The surface covered by the binder was a largely helical face of a hemerythrin family protein from Neptuniibacter, together with a neighboring loop. Exposed leucines lay there among charged and polar side chains. The binder was a nanobody, a single antibody domain with three variable loops, CDR1 to CDR3, on a supporting framework.

Target sequence: MTITSELIWQDQQHQTLFQLIDEIKAEQVDLSTFTRLIDYAEHHFSLEELYMQQLNYPDYEAHFQAHNKFRNELLKMLDGHQEYTPELREMLASFLSEWLKRHIFGVDKRLEAYILASERK

Starting nanobody: QVQLVESGGGLVQAGGSLRLSCAASGFTIGNRYSAWYRQAPGKEREWVAAIFGSGGSTKYADSVKGRFTISRDNAKNTVYLQMNSLKPEDTAVYYCYVLSTRLYWGQGTQVTVSA

This is the structural model for those sequences.
């Protein structure tokens, strides 16, 4: 696995997310796999939000709103669906895999840089 | 038996408060995505509130923001909706929803807000 962050906790959480993302691409994925990924993504976001608050991260609002956009889009996909169908599966798989990868290699990298610069002082 | 059961609905005057409960049996809610929806007679079901993860992240529909609070008590395996400053337009059947190994829905509890 390619290291995604020099912060050990962030890289570990990113690796877990990538493993779950690989699992949701399997041909016979069930709903519980998506549920585990969604739960872990929220755990990851919450820890990042805690760090951003503790460090008075200048880009806190933008990063927090990226997390909120994920939550809003997830709400929209789950809205109205009463059963786990192939359509819901495809929507979740596409959304979760693409969104989380962009987040990890985008805004999370900026947070990493800020935390590392702070720790070097 | 696996089910979600809502309770706590009833008749209340405008401006009043109600606390809805959604108790799970046969499975553990835990940190799973949970939400409240509502449906007024003749209208489409609409999302009201959601709680993500261990309870730190919550979202609300604009129509209830500031008045309603979603929460969870894992010891009681229950999700709550505290509804304050109730308005007649909050009148609806309220449904609980939990994303688990299946998409679980409760059977609903009626909330009626009189003028």
């Amino acid at each position: 696995m390619t290291i995604t962050s020099e912060l050990i906790w962030q890289d570990q959480q990113h690796q877990t997310l990538f493993q779950l993302i690989d699992e949701i691409k399997a041909e016979q994925v069930d709903l519980s796999t998506f549920t585990r990924l969604i739960d872990y993504a929220e755990h990851h976001f919450s820890l990042e939000e805690l760090y951003m608050q503790q460090l008075n991260y200048p880009d806190y609002e933008a990063h927090f709103q990226a997390h909120n956009k994920f939550r809003n889009e997830l709400l929209k996909m789950l809205d109205g669906h009463q059963e786990y169908t192939p359509e819901l599966r495809e929507m979740l798989a596409s959304f979760l895999s693409e969104w989380l990868k962009r987040h990890i290699f985008g805004v999370d990298k900026r947070l990493e840089a800020y935390i590392l610069a702070s720790e070097r002082k | 038996q696996v089910q979600l059961v809502e309770s706590g609905g009833g008749l209340v005057q405008a401006g009043g408060s109600l606390r809805l409960s959604c108790a799970a049996s046969g499975f553990t809610i835990g940190n799973r995505y949970s939400a409240w929806y509502r449906q007024a007679p003749g209208k489409e079901r609409e999302w009201v509130a959601a709680i993500f993860g261990s309870g730190g992240s919550t979202k609300y529909a604009d129509s209830v923001k500031g008045r309603f609070t979603i929460s969870r008590d894992n010891a009681k395996n229950t999700v709550y909706l505290q509804m304050n400053s109730l308005k007649p337009e909050d009148t609806a059947v309220y449904y609980c929803y939990v994303l688990s190994t299946r998409l679980y829905w409760g059977q609903g509890t009626q909330v009626t807000v009189s003028a």

Residues are numbered sequentially along each chain, not by an antibody convention. All structures and binding outcomes here were predicted by computer, and none was measured.

In the starting model, the nanobody's CDR1 lay against target Leu75 and Leu78, and CDR2 against Arg71, Leu74 and Leu75. CDR3 reached Leu31, Ser32, Thr35, Leu78 and the loop residues Gln82 and Glu83. Each round made one mutation in the working design, the best sequence up to that point, and was judged against it.

Round 1 changed Ser57 to Gly in CDR2, and the effect was computed to be strongly unfavorable. The serine had rested against target Arg71, whereas the variant could not be placed on the target with confidence. Removing the side chain may have cost that contact and loosened the loop.

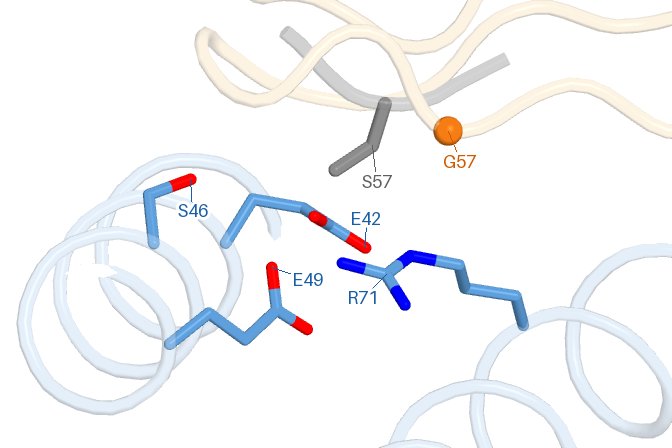
Ser57 to Gly beside target Glu42, Ser46, Glu49 and Arg71, with the old side chain in gray, the new in orange and target residues in blue. Each close-up shows one of several predicted models, with close polar atoms joined by dashes; some don't hold up in repeat predictions, and the text doesn't count them.

Thr101 to Ile, in CDR3, followed in round 2 and was also computed to be very unfavorable. Threonine had touched target Ser32, and no reliable complex emerged with isoleucine. A larger side chain without a hydroxyl perhaps suited this small polar neighbor poorly.

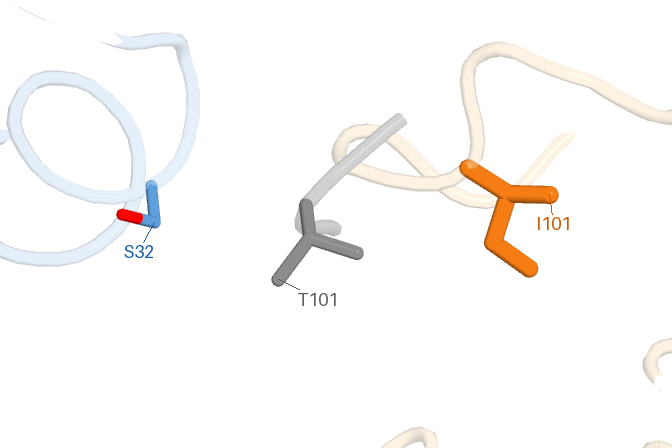
Thr101 to Ile near target Ser32, with the variant laid onto the earlier design's pose.

In round 3, the CDR3 mutation Leu103 to Pro was computed to be highly unfavorable. Leucine had bridged target Leu31, Gln82 and Glu83, but the variant's position was uncertain. Proline has less reach and restricts the backbone, and either property could have disrupted the fit.

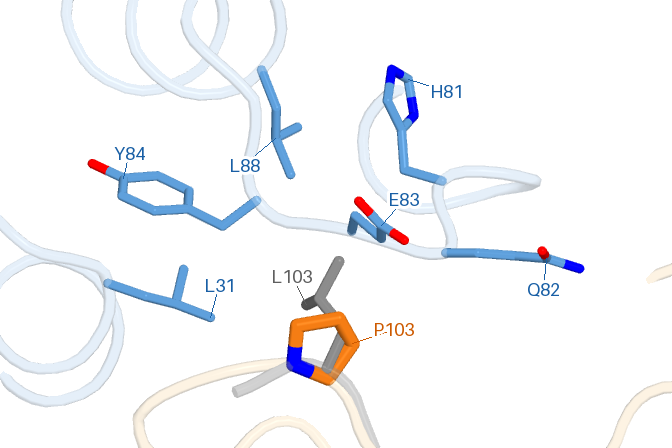
Leu103 to Pro, superimposed on the earlier pose, with target Leu31, Gln82 and Glu83.

Round 4 took Tyr33 to Asn in CDR1, with a computed effect that was sharply unfavorable. The tyrosine ring had lain on target Leu75 and Leu78, and the variant had no dependable binding mode. A short polar amide was probably a poor partner for these hydrocarbon side chains.

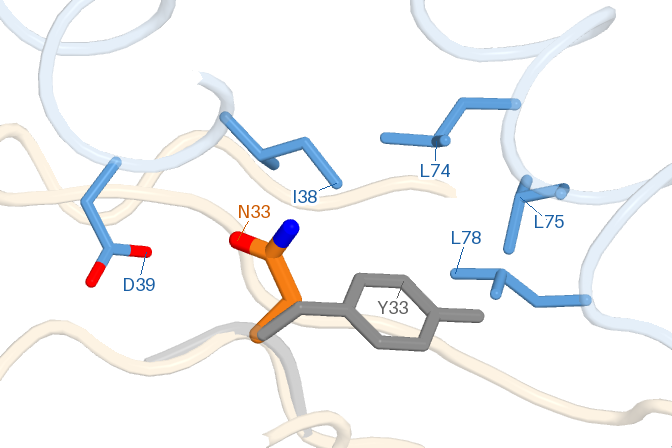
Tyr33 to Asn, overlaid on the earlier pose, near target Leu74, Leu75 and Leu78.

Ser100 to Asp, the CDR3 mutation of round 5, was computed to be markedly unfavorable. The backbone at this position had hydrogen bonded to target Thr35, and with aspartate the model found no convincing arrangement. The added negative charge may have been unwelcome, since target Asp39 lay one helical turn beyond Thr35. After these rounds the starting sequence was still the working design.

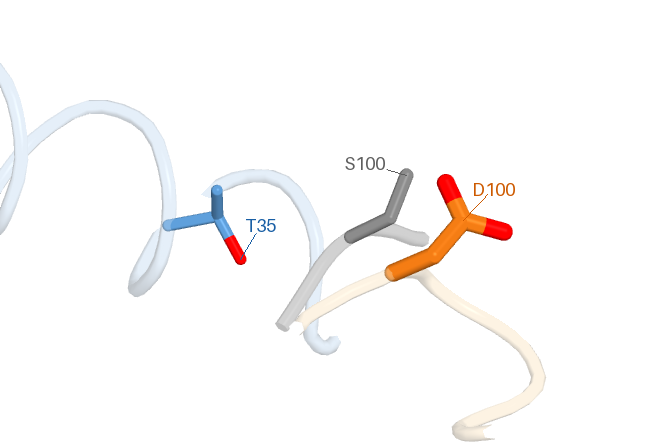
Ser100 to Asp beside target Thr35, shown on the earlier design's pose.

Round 6 changed Tyr33 to Leu, which was computed to be favorable. Where tyrosine had pressed on target Leu75 and Leu78, leucine only grazed those two, Leu74 and Asp39. Nanobody Ala50 gained contact with Leu75, while nanobody Leu99 lost Leu78. A smaller residue that remained nonpolar, unlike asparagine, may have let the surrounding surfaces settle together. Leu33 entered the working design.

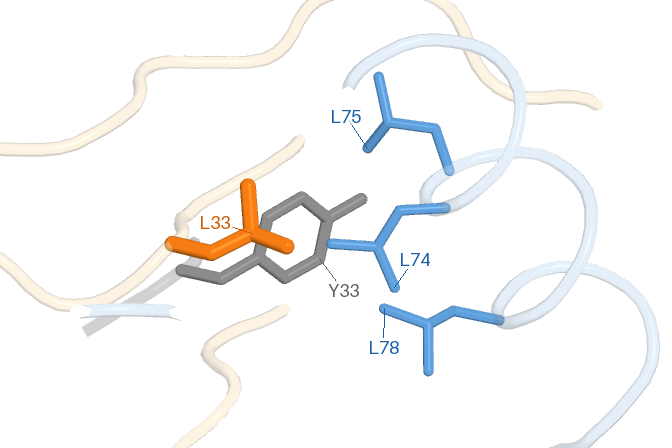
Tyr33 to Leu facing target Leu74, Leu75 and Leu78.

In round 7, Ser57 to Leu was computed to be about neutral. In the working design, the serine now hydrogen bonded to target Glu42 and Arg71. Leucine instead leaned on Phe64 and Arg71, so new packing apparently offset the lost polar contacts. Serine was retained.

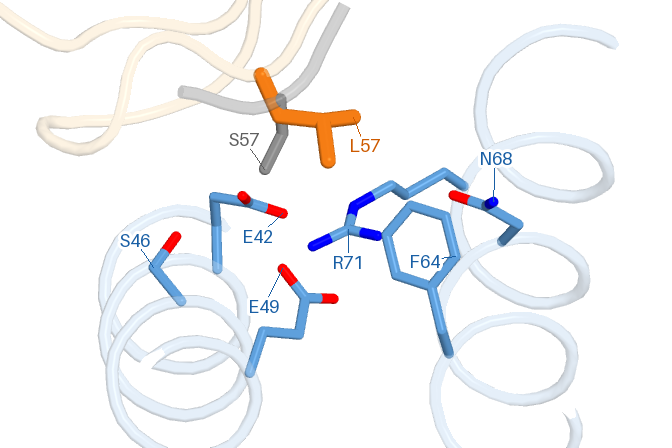
Ser57 to Leu among target Glu42, Phe64 and Arg71.

Round 8 brought Lys59 to Arg in CDR2, computed to be strongly favorable. Lysine had been touching target Arg71. Arginine kept that contact, extended to Asn68 and hydrogen bonded to Asn72. Elsewhere, nanobody Trp105 gained a hydrogen bond to the backbone of target His81, and Ser57 lost its bond to Arg71. Both side chains are positive, so the benefit probably came from arginine's broad, flat tip and extra hydrogen bond donors. Arg59 was carried forward.

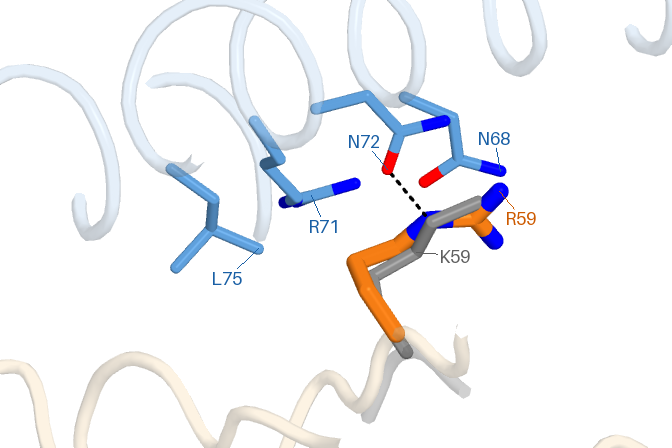
Lys59 to Arg alongside target Asn68, Arg71 and Asn72.

For Phe52 to Trp in CDR2, round 9 returned an unfavorable computed result. Both rings touched target Glu42, Arg71 and Leu75, so the contacts did not explain the difference. The larger indole may simply have fitted less comfortably.

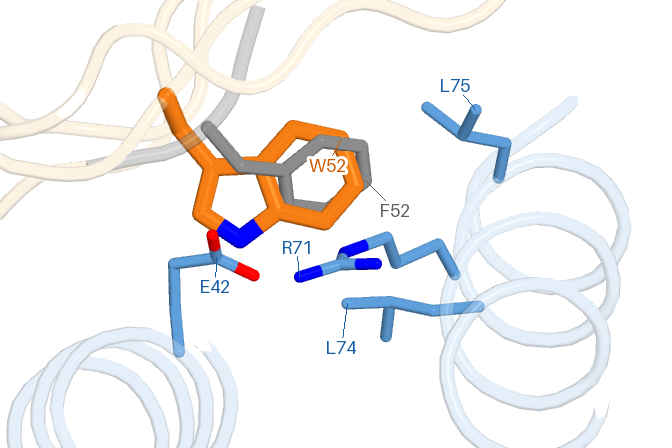
Phe52 to Trp against target Glu42, Arg71, Leu74 and Leu75.

Round 10 tested Ser57 to Phe, and this was computed to be highly unfavorable. The serine's hydrogen bond to target Glu42 gave way to packing on Arg71, and nanobody Phe52 lost contact with Leu75. Since leucine had been tolerated here, albeit before Arg59 was present, the rigid ring was a likelier cause than the missing hydroxyl alone.

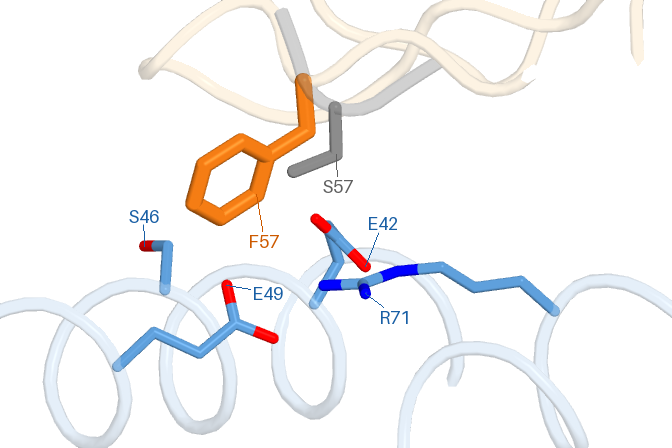
Ser57 to Phe near target Glu42, Ser46, Glu49 and Arg71.

Arg32 to His, made in CDR1 in round 11, left predicted binding about the same. Arginine had lain on target Thr35 and formed a salt bridge with Asp39, whereas histidine hydrogen bonded to Asp39. Nanobody Ser57 regained its bond to Arg71, and Trp105 lost its bond to His81. A polar partner for Asp39 seemed sufficient without a full salt bridge. The working design kept arginine.

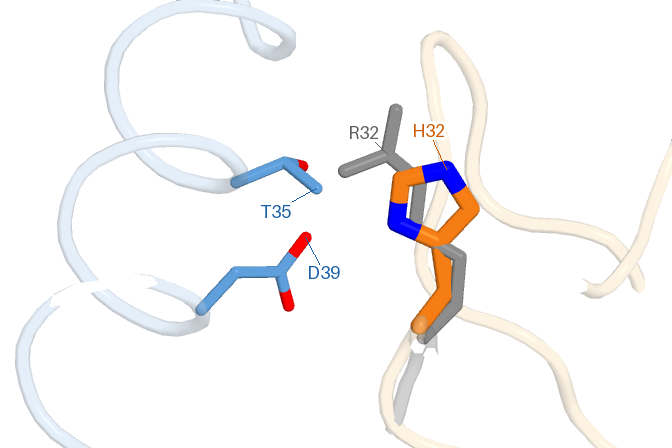
Arg32 to His with target Thr35 and Asp39.

In round 12, Leu33 to Phe was computed to be very unfavorable. Leucine had by then settled against target Leu74, while phenylalanine took up the original tyrosine's contacts with Leu75 and Leu78. The framework residues Tyr37 and Trp105 lost their hydrogen bonds to the backbones of target Leu75 and His81, respectively. This supported the idea that a ring at position 33 held other parts of the nanobody away.

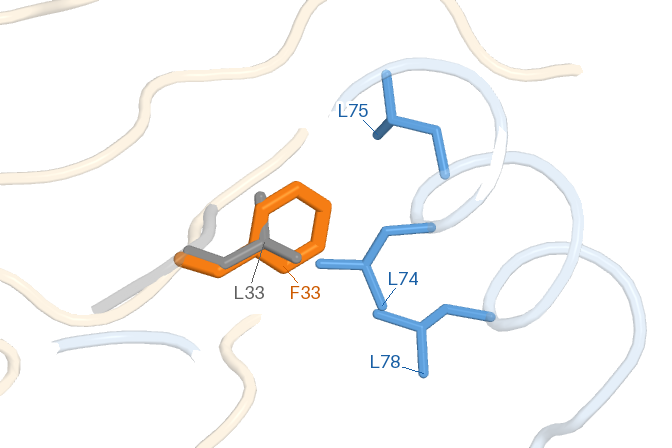
Leu33 to Phe beside target Leu74, Leu75 and Leu78.

Round 13 changed Leu99 to Glu in CDR3, an exchange computed to be unfavorable. Leucine had rested on target Leu31. Glutamate instead hydrogen bonded to Thr35 and Tyr84 and touched Ile38. Around it, the nanobody gained several contacts, including a salt bridge from Arg45 to target Asp79. However, Arg32 lost its salt bridge, Ser100 its backbone bond, and Leu103 its contact with Leu31. The new bonds presumably could not repay these losses and the cost of drawing a charge out of water.

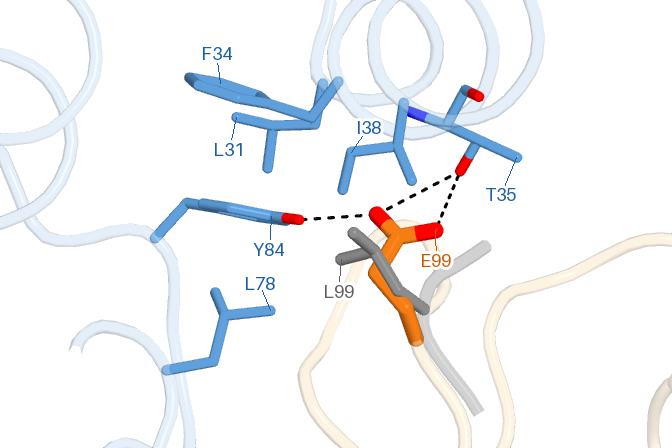
Leu99 to Glu among target Leu31, Thr35, Ile38 and Tyr84.

The computed effect of Leu103 to Ala, in round 14, was severely unfavorable. Leucine had spanned target Leu31 and Glu83, but alanine scarcely reached Leu31. Nanobody Tyr37 and Ser57 also lost their hydrogen bonds to Leu75 and Glu42, respectively. Alanine lacks proline's backbone restriction, so the result suggested that side chain bulk itself mattered here.

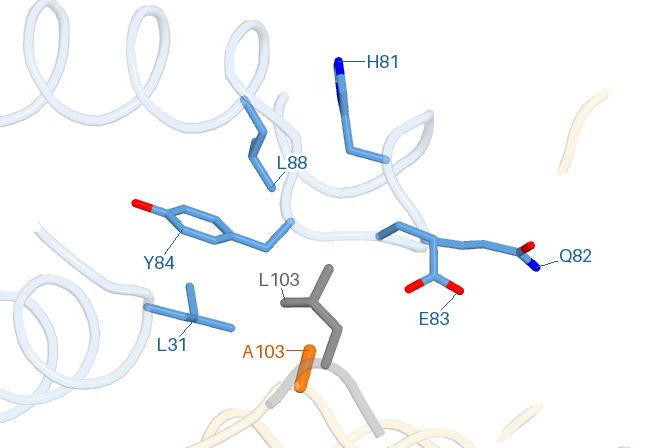
Leu103 to Ala near target Leu31, Glu83 and neighboring loop residues.

Round 15 made Ser100 to Gly, with essentially no computed change. The hydrogen bond to target Thr35 survived, as it came from the backbone, and nanobody Leu99 picked up contact with Ile38. The serine hydroxyl thus appeared dispensable, and the earlier trouble with aspartate more likely reflected added charge or size. Glycine was not adopted.

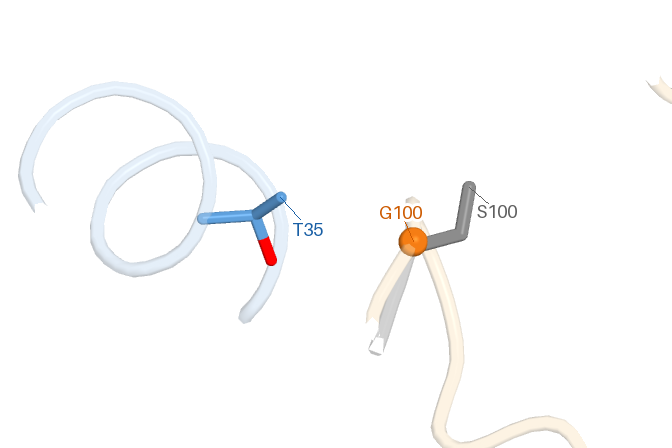
Ser100 to Gly next to target Thr35.

In round 16, Tyr97 to Phe at the base of CDR3 was computed to be favorable. Either ring lay against target Leu78. With the hydroxyl gone, the framework's Arg45 packed on target Asp79 and formed a salt bridge with it, while Ser57 gained a hydrogen bond to target Ser46. A wholly nonpolar ring may have suited the leucine better and allowed a small adjustment across the interface. Phe97 joined the working design.

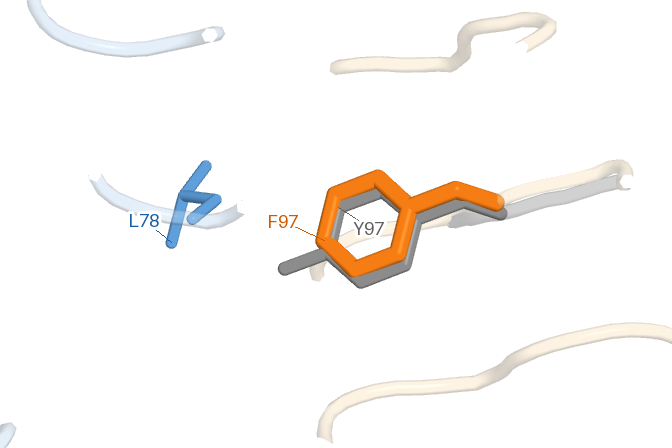
Tyr97 to Phe against target Leu78.

Leu103 to Tyr came in round 17 and was computed to be unfavorable. Leucine now touched target Leu31, His81, Gln82, Glu83 and Leu88. Tyrosine kept all of these and added packing and a hydrogen bond to the backbone of Leu78, while nanobody Thr101 regained contact with Ser32. The contacts did not account for the decline, although crowding by the ring was one possibility.

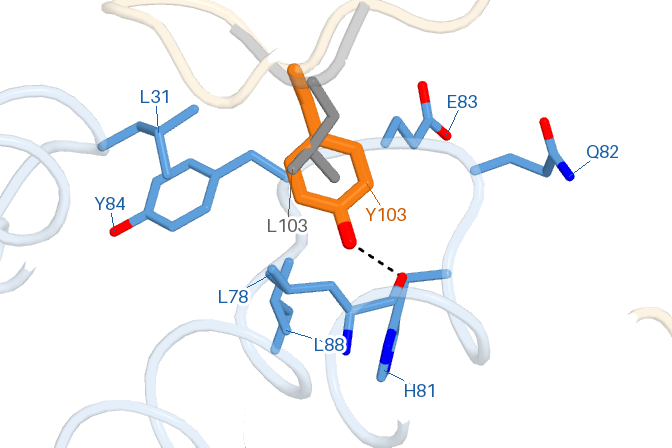
Leu103 to Tyr amid target Leu31, Leu78, His81, Gln82, Glu83 and Leu88.

Round 18 changed Arg102 to Met in CDR3 and was computed to be roughly neutral. Each side chain only brushed target Leu31, which probably explained why removing the charge mattered so little. Arginine stayed.

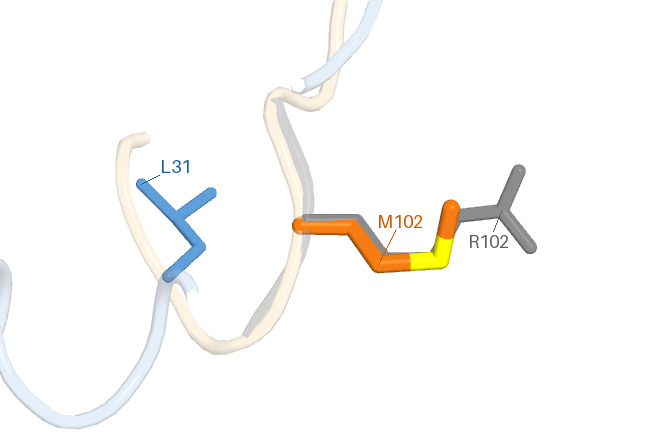
Arg102 to Met near target Leu31.

In round 19, Phe52 to Leu was computed to be unfavorable. Leucine still met target Glu42 and Arg71 but no longer reached Leu75. Together with the tryptophan result, this suggested that phenylalanine was well sized for the site, and it was kept.

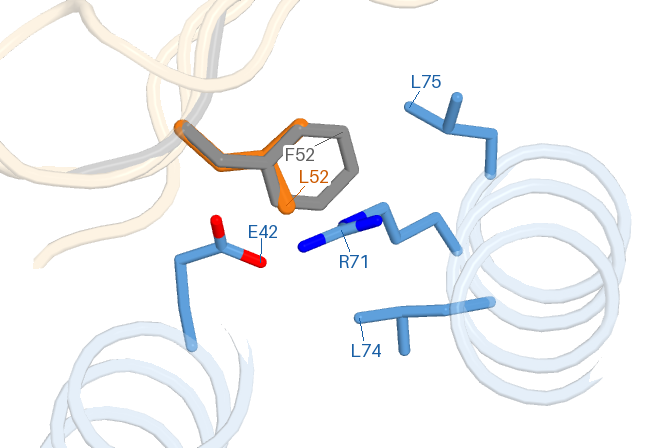
Phe52 to Leu with target Glu42, Arg71, Leu74 and Leu75.

The best design overall carried three mutations: Tyr33 to Leu, Lys59 to Arg and Tyr97 to Phe. Its modelled interface was confident, and its predicted binding was far better than at the start.

Final nanobody: QVQLVESGGGLVQAGGSLRLSCAASGFTIGNRLSAWYRQAPGKEREWVAAIFGSGGSTRYADSVKGRFTISRDNAKNTVYLQMNSLKPEDTAVYYCFVLSTRLYWGQGTQVTVSA

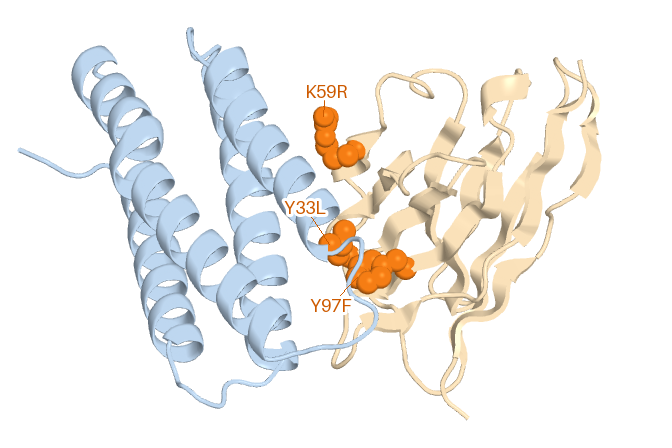
The whole final complex, with the target in pale blue, the nanobody in pale orange and the side chains that differ from the start as orange spheres.

On this target, the predictions favored closely fitted nonpolar side chains over the exposed leucines. On the nanobody, that meant Leu33 against target Leu74, Phe52 across Glu42, Arg71 and Leu75, Phe97 on Leu78, Leu99 on Leu31 and Leu78, and Leu103 between Leu31 and the loop around Gln82. The framework contributed too, with Trp47 on target Asn72, Leu75 and Lys76, Tyr37 and Trp105 bonded to the target backbone, and Arg45 paired with Asp79.

At the polar sites, the predictions most clearly favored arginine at nanobody position 59, reaching target Asn68, Arg71 and Asn72. They accepted arginine or histidine at 32 opposite Asp39, serine or leucine at 57, and serine or glycine at 100, where the backbone bonded to Thr35. Position 102 seemed to matter little.

The predictions argued against aromatic rings at nanobody positions 33, 57 and 103, asparagine at 33, and acidic residues at 99 and 100. They also disfavored glycine at 57, isoleucine in place of Thr101, alanine or proline at 103, and a larger or smaller replacement for Phe52. Overall, they favored side chains sized to let their neighbors reach the target over those that merely made more contacts of their own.